Designing a minibinder against a ketosteroid isomerase-like enzyme

The target is a ketosteroid isomerase-like enzyme from an unclassified Pseudomonas.

Target sequence: MSEDSLTPQERHILDLENKRCAALGSGDLSTLGQLLSRDLLHVHTRGNSDSYESYLDYMRSFLEVLKVERGELRVRIYGETAVMTGTQVNTARLRIGDPQVMRIESKAMQVWAKEADGQWRLAAFQATPIGVPTPVN

Starting binder sequence: SIVRYFLDLVEEFFGELDYLIERQVRRIRRMLERRRRRGKDIDDLDLDDPEDRELYEMIEAVIDYIERRR

The two are predicted to dock like this:
């Protein structure tokens, strides 16, 4: 999607996604928590899911995300809901024992919702895996 | 024992573990098998042995992961 063709709201939501990726890659869980809806549903590539508190706990306690790369992002706005699709590549490792850095590739669909306070927050994220995670050496 | 509790727990949650945790469970199983081949009791982790201490900590961490996500 060309930046010159973006509406102001589409640009805003893309900027929020960029902030979400940067927060994950830097371990900034405070910023991440501000971007997420308290009603969050996050479905991981294996089909297991998290809510707001368990997702943040997972990132805090178990998974170190080193980088999040997005591609082919498209945003479609339906009033106070926006659907975003695209590819996602996570570079990550466990915080508990295994130092092996892994590459996790997926196609993702996510929903941003404008909440009562006027702020857009990520309300749903679901990733379909592309292959299996591979080591990064 | 913590080892038997771990084995029962990961069996119960099979298919619900994320990919990286599943990878860690496989590493733990290989370490337990290596100990068994050396004649060690599955329940007899010696926390003064650095390898056994590392294994104990890995097991505890996976149990903690599953327990906090139930």
């Amino acid at each position: 999607m060309s930046e010159d063709s973006l509406t102001p709201q589409e640009r805003h939501i893309l900027d929020l996604e960029n902030k979400r990726c940067a927060a994950l890659g830097s371990g900034d869980l405070s910023t991440l928590g501000q971007l997420l809806s308290r009603d969050l549903l996050h479905v991981h590539t294996r089909g297991n899911s998290d809510s707001y508190e368990s997702y943040l706990d997972y990132m805090r306690s178990f998974l170190e995300v080193l980088k999040v790369e997005r591609g082919e992002l498209r945003v479609r706005i339906y009033g106070e809901t926006a659907v975003m699709t695209g590819t996602q590549v996570n570079t990550a490792r466990l915080r508990i024992g295994d130092p092996q850095v892994m590459r996790i590739e997926s196609k993702a669909m996510q929903v941003w919702a404008k909440e009562a306070d006027g702020q857009w927050r990520l309300a749903a994220f679901q990733a379909t895996p592309i292959g299996v995670p591979t080591p990064v050496n | 024992s913590i080892v038997r509790y771990f084995l029962d727990l990961v069996e119960e949650f099979f298919g619900e573990l994320d990919y990286l945790i599943e990878r860690q469970v496989r590493r733990i199983r290989r370490m337990l098998e290596r100990r068994r081949r050396r004649g060690k009791d599955i329940d007899d982790l010696d926390l003064d042995d650095p390898e056994d201490r590392e294994l104990y900590e890995m097991i505890e961490a996976v149990i903690d992961y599953i327990e906090r996500r139930r």

Every structure and every effect on binding described here is predicted by computation, and none has been measured at the bench.

What happens with E16Y, which puts an aromatic ring on the binder's first helix? Predicted binding is about the same, so the starting design remains the baseline. Glutamate and tyrosine both only graze the target's Asn48, and a new hydrogen bond from binder Gln24 to the backbone of target Asp98 brings no evident benefit.

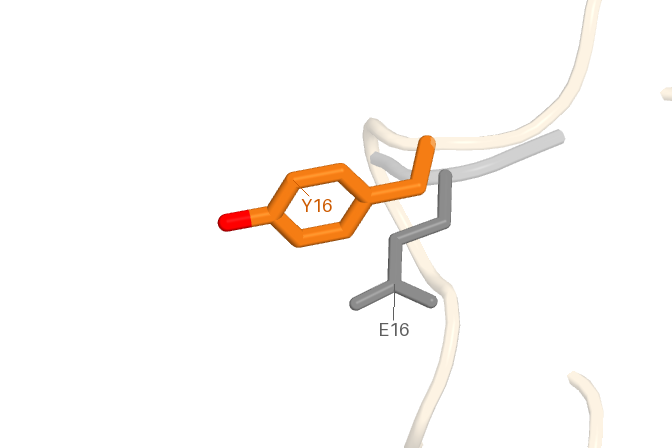
E16Y is shown with the old side chain gray and the new one orange; target residues, blue in close-ups, are too distant to appear here. The close-ups each come from a single predicted structure, whose polar contacts are dashed; only those that persist from model to model count as bonds in the text.

How does the second helix take E22Y and Q24M together? The pair is computed to be favorable and becomes the baseline. Glu22 gives up a salt bridge to target Arg46, against which the tyrosine now rests. Gln24 loses its hydrogen bond to the backbone of target Ile96, while methionine lies against target Leu94 and Gly97. The backbone of binder Leu17 also gains a hydrogen bond to Arg46. Added nonpolar contact may outweigh the lost polar bonds, but neither substitution can be credited alone.

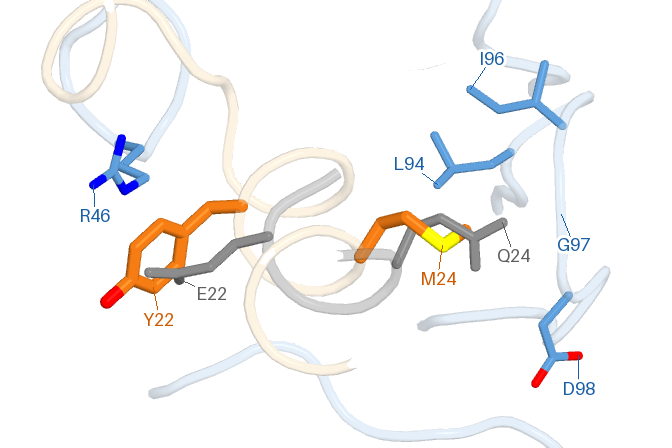
E22Y and Q24M are shown with target Arg46, Leu94, Ile96, Gly97 and Asp98.

What about L17I, in the loop between those helices, with Y19G in the second helix? Predicted binding is much weaker, and no reliable bound arrangement emerges. In the baseline, Leu17 bonds to target Arg46 through its backbone, and Tyr19 leans on target Arg46 and Pro133. Isoleucine's branching might strain the loop, or glycine might loosen the helix.

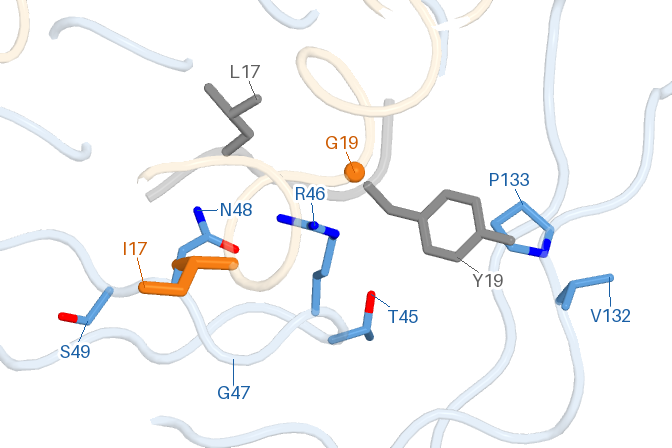
L17I and Y19G are overlaid on the baseline pose, near target Arg46, Asn48 and Pro133.

Does pairing F14Y in the first helix with Y22G in the second make a difference? The computed effect is neutral, and the baseline stays. The backbone hydrogen bond from Phe14 to target Arg46 fades to a glancing contact, and Gly22 loses the tyrosine's packing on that arginine. The ring at position 22 therefore seems dispensable, at least alongside Tyr14.

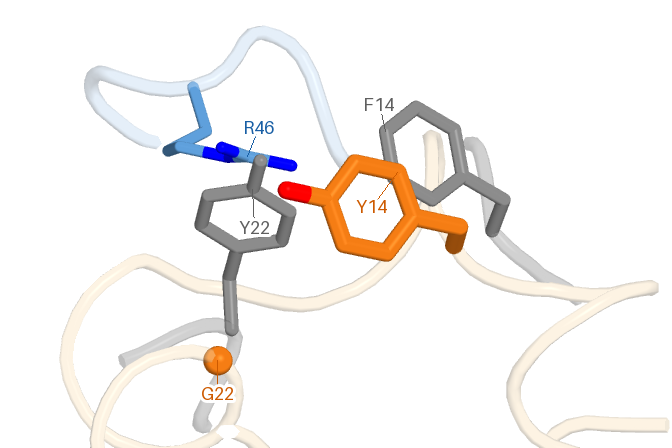
F14Y and Y22G appear beside target Arg46.

What follows from E16D in the first helix and R29M in the second? This round is computed to be strongly unfavorable, and the binder cannot be placed with confidence. In the baseline, Glu16 only brushes target Asn48 and Arg29 has no lasting target partner, so the contacts do not explain the result.

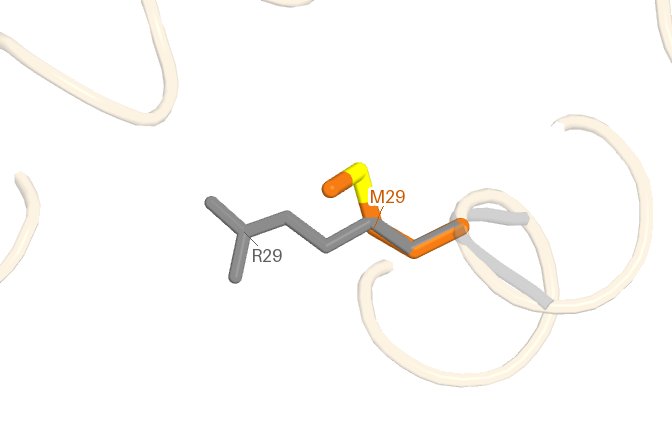
R29M is overlaid on the baseline pose, with no target residue near enough to draw.

And R23P, within the second helix? Predicted binding is far weaker. Arg23 rests against target Met102 in the baseline, whereas the variant has no dependable position. Proline lacks the amide hydrogen that a helix uses for its backbone bonds, so it probably disrupts the helix as well as removing that contact.

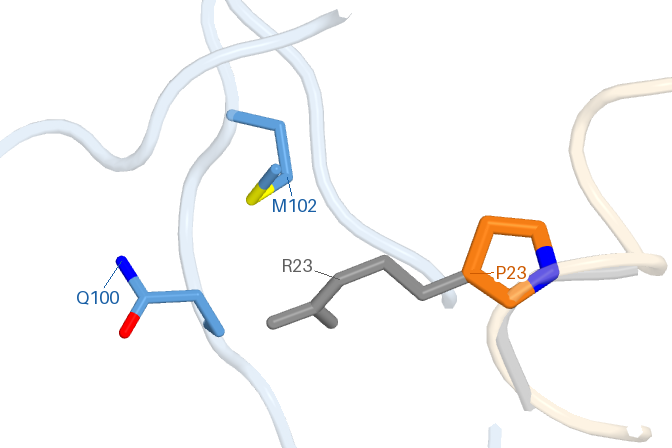
R23P is superimposed on the baseline pose beside target Gln100 and Met102.

How does R69W, near the end of the third helix, fare? It is computed to be highly unfavorable, leaving the complex uncertain. Arg69 forms a salt bridge with target Asp50 and lies against target Tyr58. Tryptophan offers a broad ring but no positive charge for the aspartate, which may be the trouble.

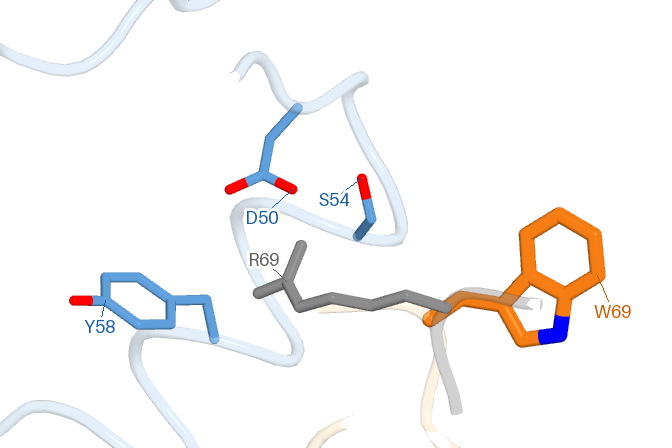
R69W is overlaid on the baseline pose with target Asp50, Ser54 and Tyr58.

Back in the loop, what does L17Y do by itself? It makes predicted binding much weaker, with no convincing placement on the target. Leu17 engages target Arg46 through its backbone, which tyrosine also has, so the contact alone is no explanation. Perhaps the larger side chain changes the loop's shape.

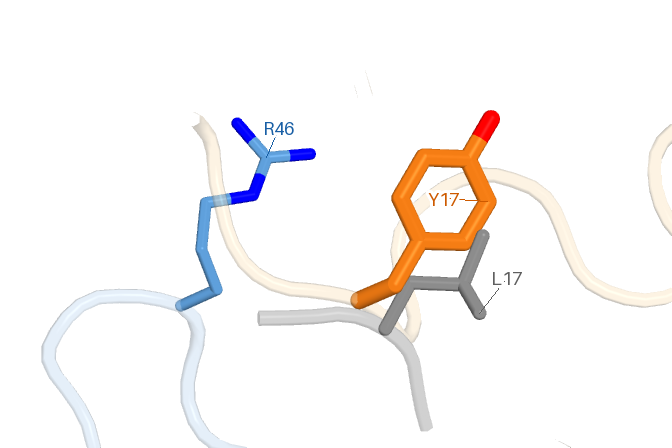
L17Y is shown with target Arg46.

What of D18P, one step along that loop? Predicted binding is much stronger, and this design becomes the baseline. Asp18 both touches and hydrogen-bonds to target Tyr58; proline drops the bond but nestles against Tyr58 and target Asn48. Elsewhere, binder Met24 reaches target Asp98 and binder Asp64 meets target Phe62, while binder Arg69 leaves Tyr58. Proline restricts the backbone, so it may hold this loop in a suitable shape while presenting a nonpolar surface to the aromatic ring.

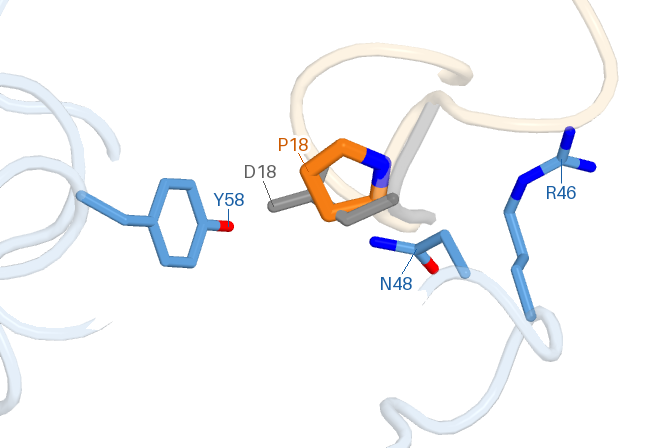
D18P is shown among target Arg46, Asn48 and Tyr58.

What happens when Y19E in the second helix accompanies D64A in the third? The combination is computed to be very unfavorable. Glu19 keeps the tyrosine's contacts with target Arg46 and Pro133, but Ala64 scarcely reaches target Phe62, and binder Arg23 loses contact with target Gln100. This round alone cannot separate the two substitutions.

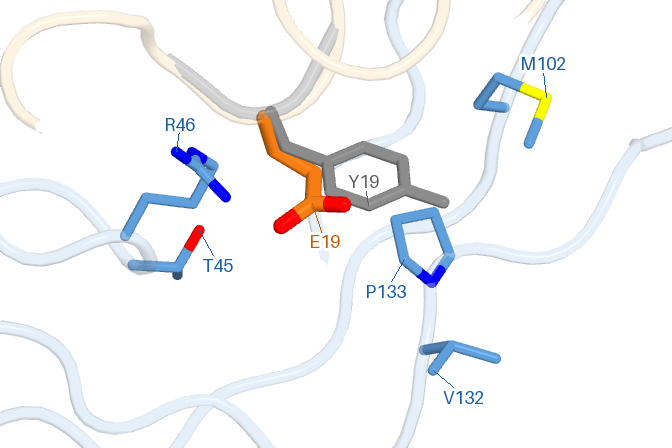
Y19E appears with target Thr45, Arg46, Met102, Val132 and Pro133.

Do L17F in the loop and L20I in the second helix matter, when both positions stay hydrophobic? Predicted binding turns out far weaker. Phe17 keeps the backbone bond to target Arg46. Ile20 retains target Leu63, Leu94 and Met102 but exchanges target Arg93 for Ile104. Binder Tyr19 gains Met102, while binder Phe14 loses its bond to Arg46 and binder Met24 slips off target Asp98. Shape seems to count as well as hydrophobicity, though either substitution could be responsible.

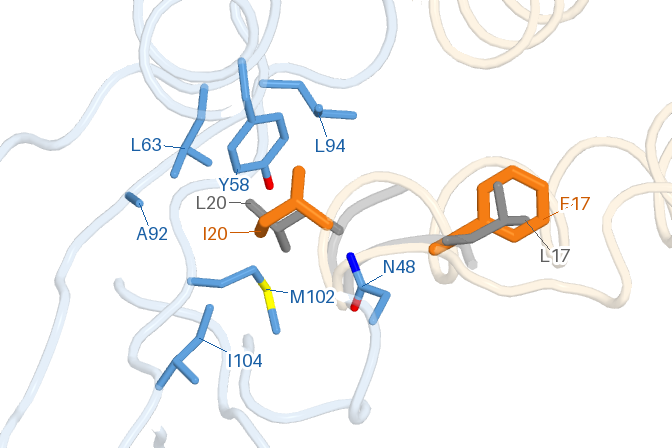
L17F and L20I are shown with target residues including Tyr58, Leu63, Leu94, Met102 and Ile104.

How does R69Q, polar but uncharged, compare with the baseline? It is computed to be strongly unfavorable. The salt bridge to target Asp50 disappears, and glutamine only skims target Asp50 and Ser54. Together with the tryptophan result, this suggests that the position depends on arginine's charge and reach.

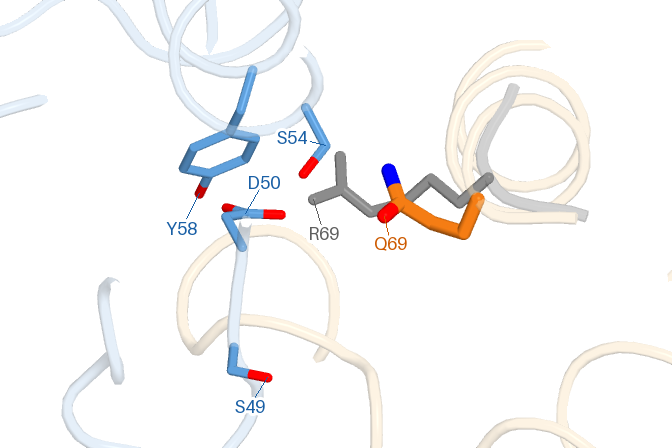
R69Q is shown near target Ser49, Asp50, Ser54 and Tyr58.

What if the third helix carries both D64M and R69A? Much weaker binding is predicted, without a trustworthy bound structure. In the baseline, Asp64 meets target Phe62 and Arg69 pairs with target Asp50. Losing that charge pair could suffice, so the methionine's own effect remains unknown.

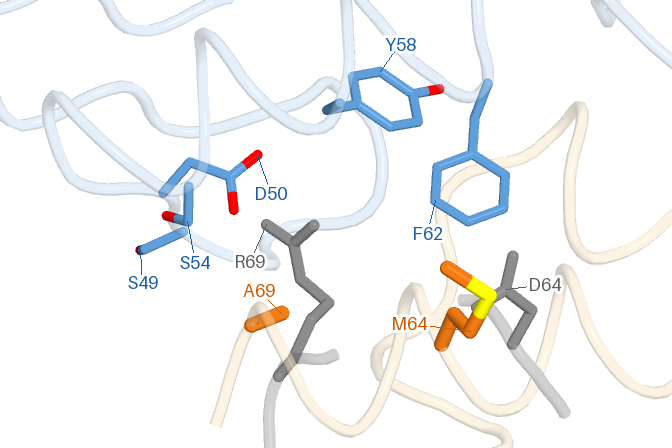
D64M and R69A appear with target residues including Asp50, Tyr58 and Phe62.

And Y65P with R69N, on the same helix? This pair is computed to be highly unfavorable, and the binder finds no clear placement. The substitutions remove both the ring lying against target Tyr58 and Phe62 and the charge facing target Asp50. Proline may also distort the helix, and these possible costs cannot be told apart.

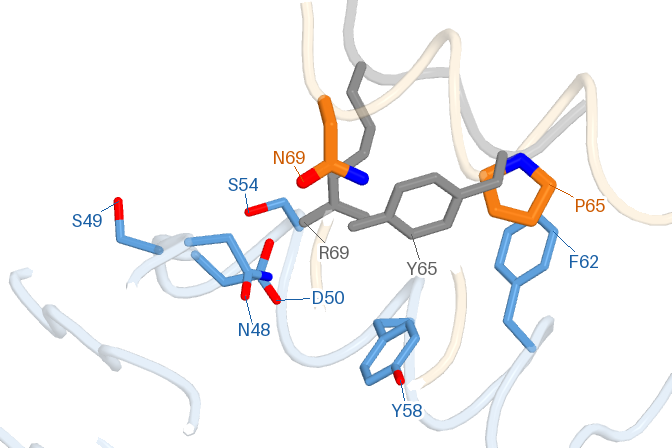
Y65P and R69N are overlaid on the baseline pose near target Asp50, Tyr58 and Phe62.

What does Y19E do on its own? Predicted binding is essentially unchanged, and the baseline keeps its tyrosine. Glutamate still lies against target Arg46 and Pro133, and binder Leu20 adds a contact with target Ile104. The earlier loss with Y19E and D64A now points to D64A, at least when Glu19 is present.

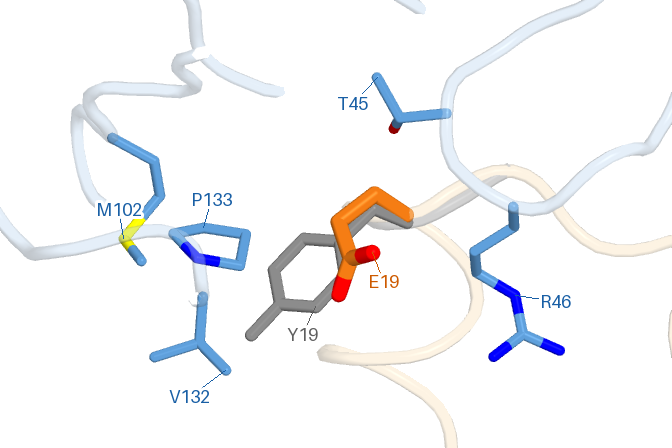
Y19E is shown among target Thr45, Arg46, Met102, Val132 and Pro133.

How does the second helix respond to the shorter side chains of I21V and R27K? The pair is computed to be roughly neutral and is not carried forward. Ile21's packing against target Leu94 and Arg27's salt bridge with target Asp98 both dwindle to faint contacts. Neither seems essential, perhaps because other binder residues also engage those partners.

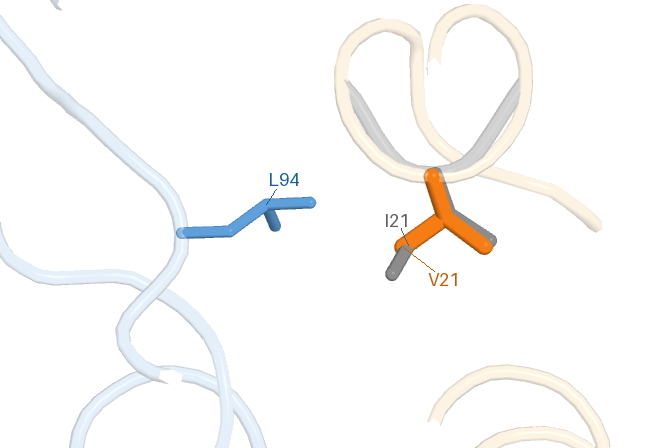
I21V is shown beside target Leu94.

What comes of M24L in the second helix with R68E in the third? Predicted binding is weaker, so the baseline stands. Leu24 keeps target Leu94 and Gly97 but loses target Asp98. Arg68's salt bridge to target Asp57 and its contact with target Phe62 give way to a negative charge close to that aspartate. Repulsion is a plausible cause, though the leucine may contribute.

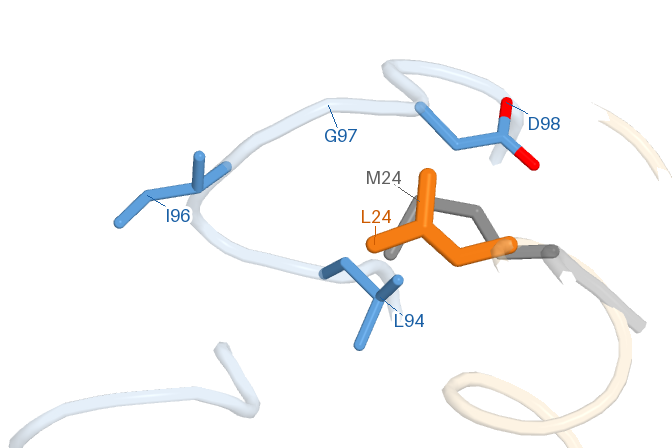
M24L appears with target Leu94, Ile96, Gly97 and Asp98.

The best design overall carries D18P, E22Y and Q24M. Its predicted binding is much stronger than that of the starting design, and its interface is modelled with confidence.

Final binder sequence: SIVRYFLDLVEEFFGELPYLIYRMVRRIRRMLERRRRRGKDIDDLDLDDPEDRELYEMIEAVIDYIERRR

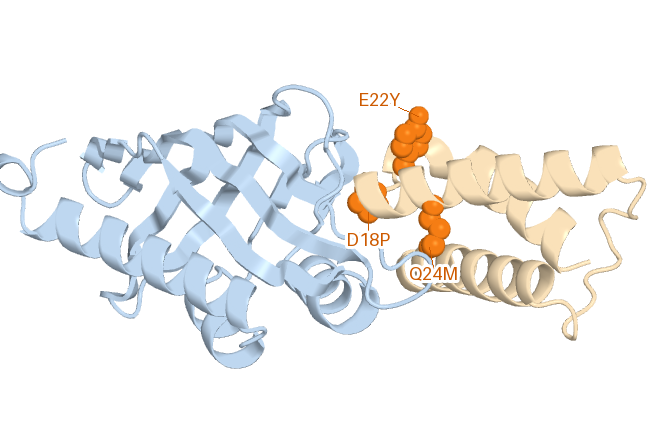
The final complex is shown with the target pale blue, the binder pale orange and the side chains that differ from the start as orange spheres.

What, then, does this target want from a binder? In the loop, the predictions favor proline at position 18, against target Asn48 and Tyr58, the one substitution that brings a large gain by itself. They also favor keeping binder Leu17, whose backbone bonds to target Arg46. On the second helix, they favor nonpolar side chains around target Leu94: leucine at 20, which also meets target Leu63 and Met102, and methionine at 24, although the evidence for both comes from paired substitutions.

On the third helix, the predictions favor arginine at 69 for target Asp50 and, less certainly, at 68 for target Asp57. Binder Asp64 appears worth keeping beside target Phe62, as does the ring of Tyr65 against target Tyr58 and Phe62, though neither is changed alone.

Binder positions 14, 16, 19, 21, 22 and 27 each tolerate at least one substitution with little predicted effect, but even peripheral changes can be costly, as E16D with R29M shows. The predictions argue against proline at helical positions 23 and probably 65, aromatic rings at 17, an acid facing target Asp57, and an uncharged side chain at 69.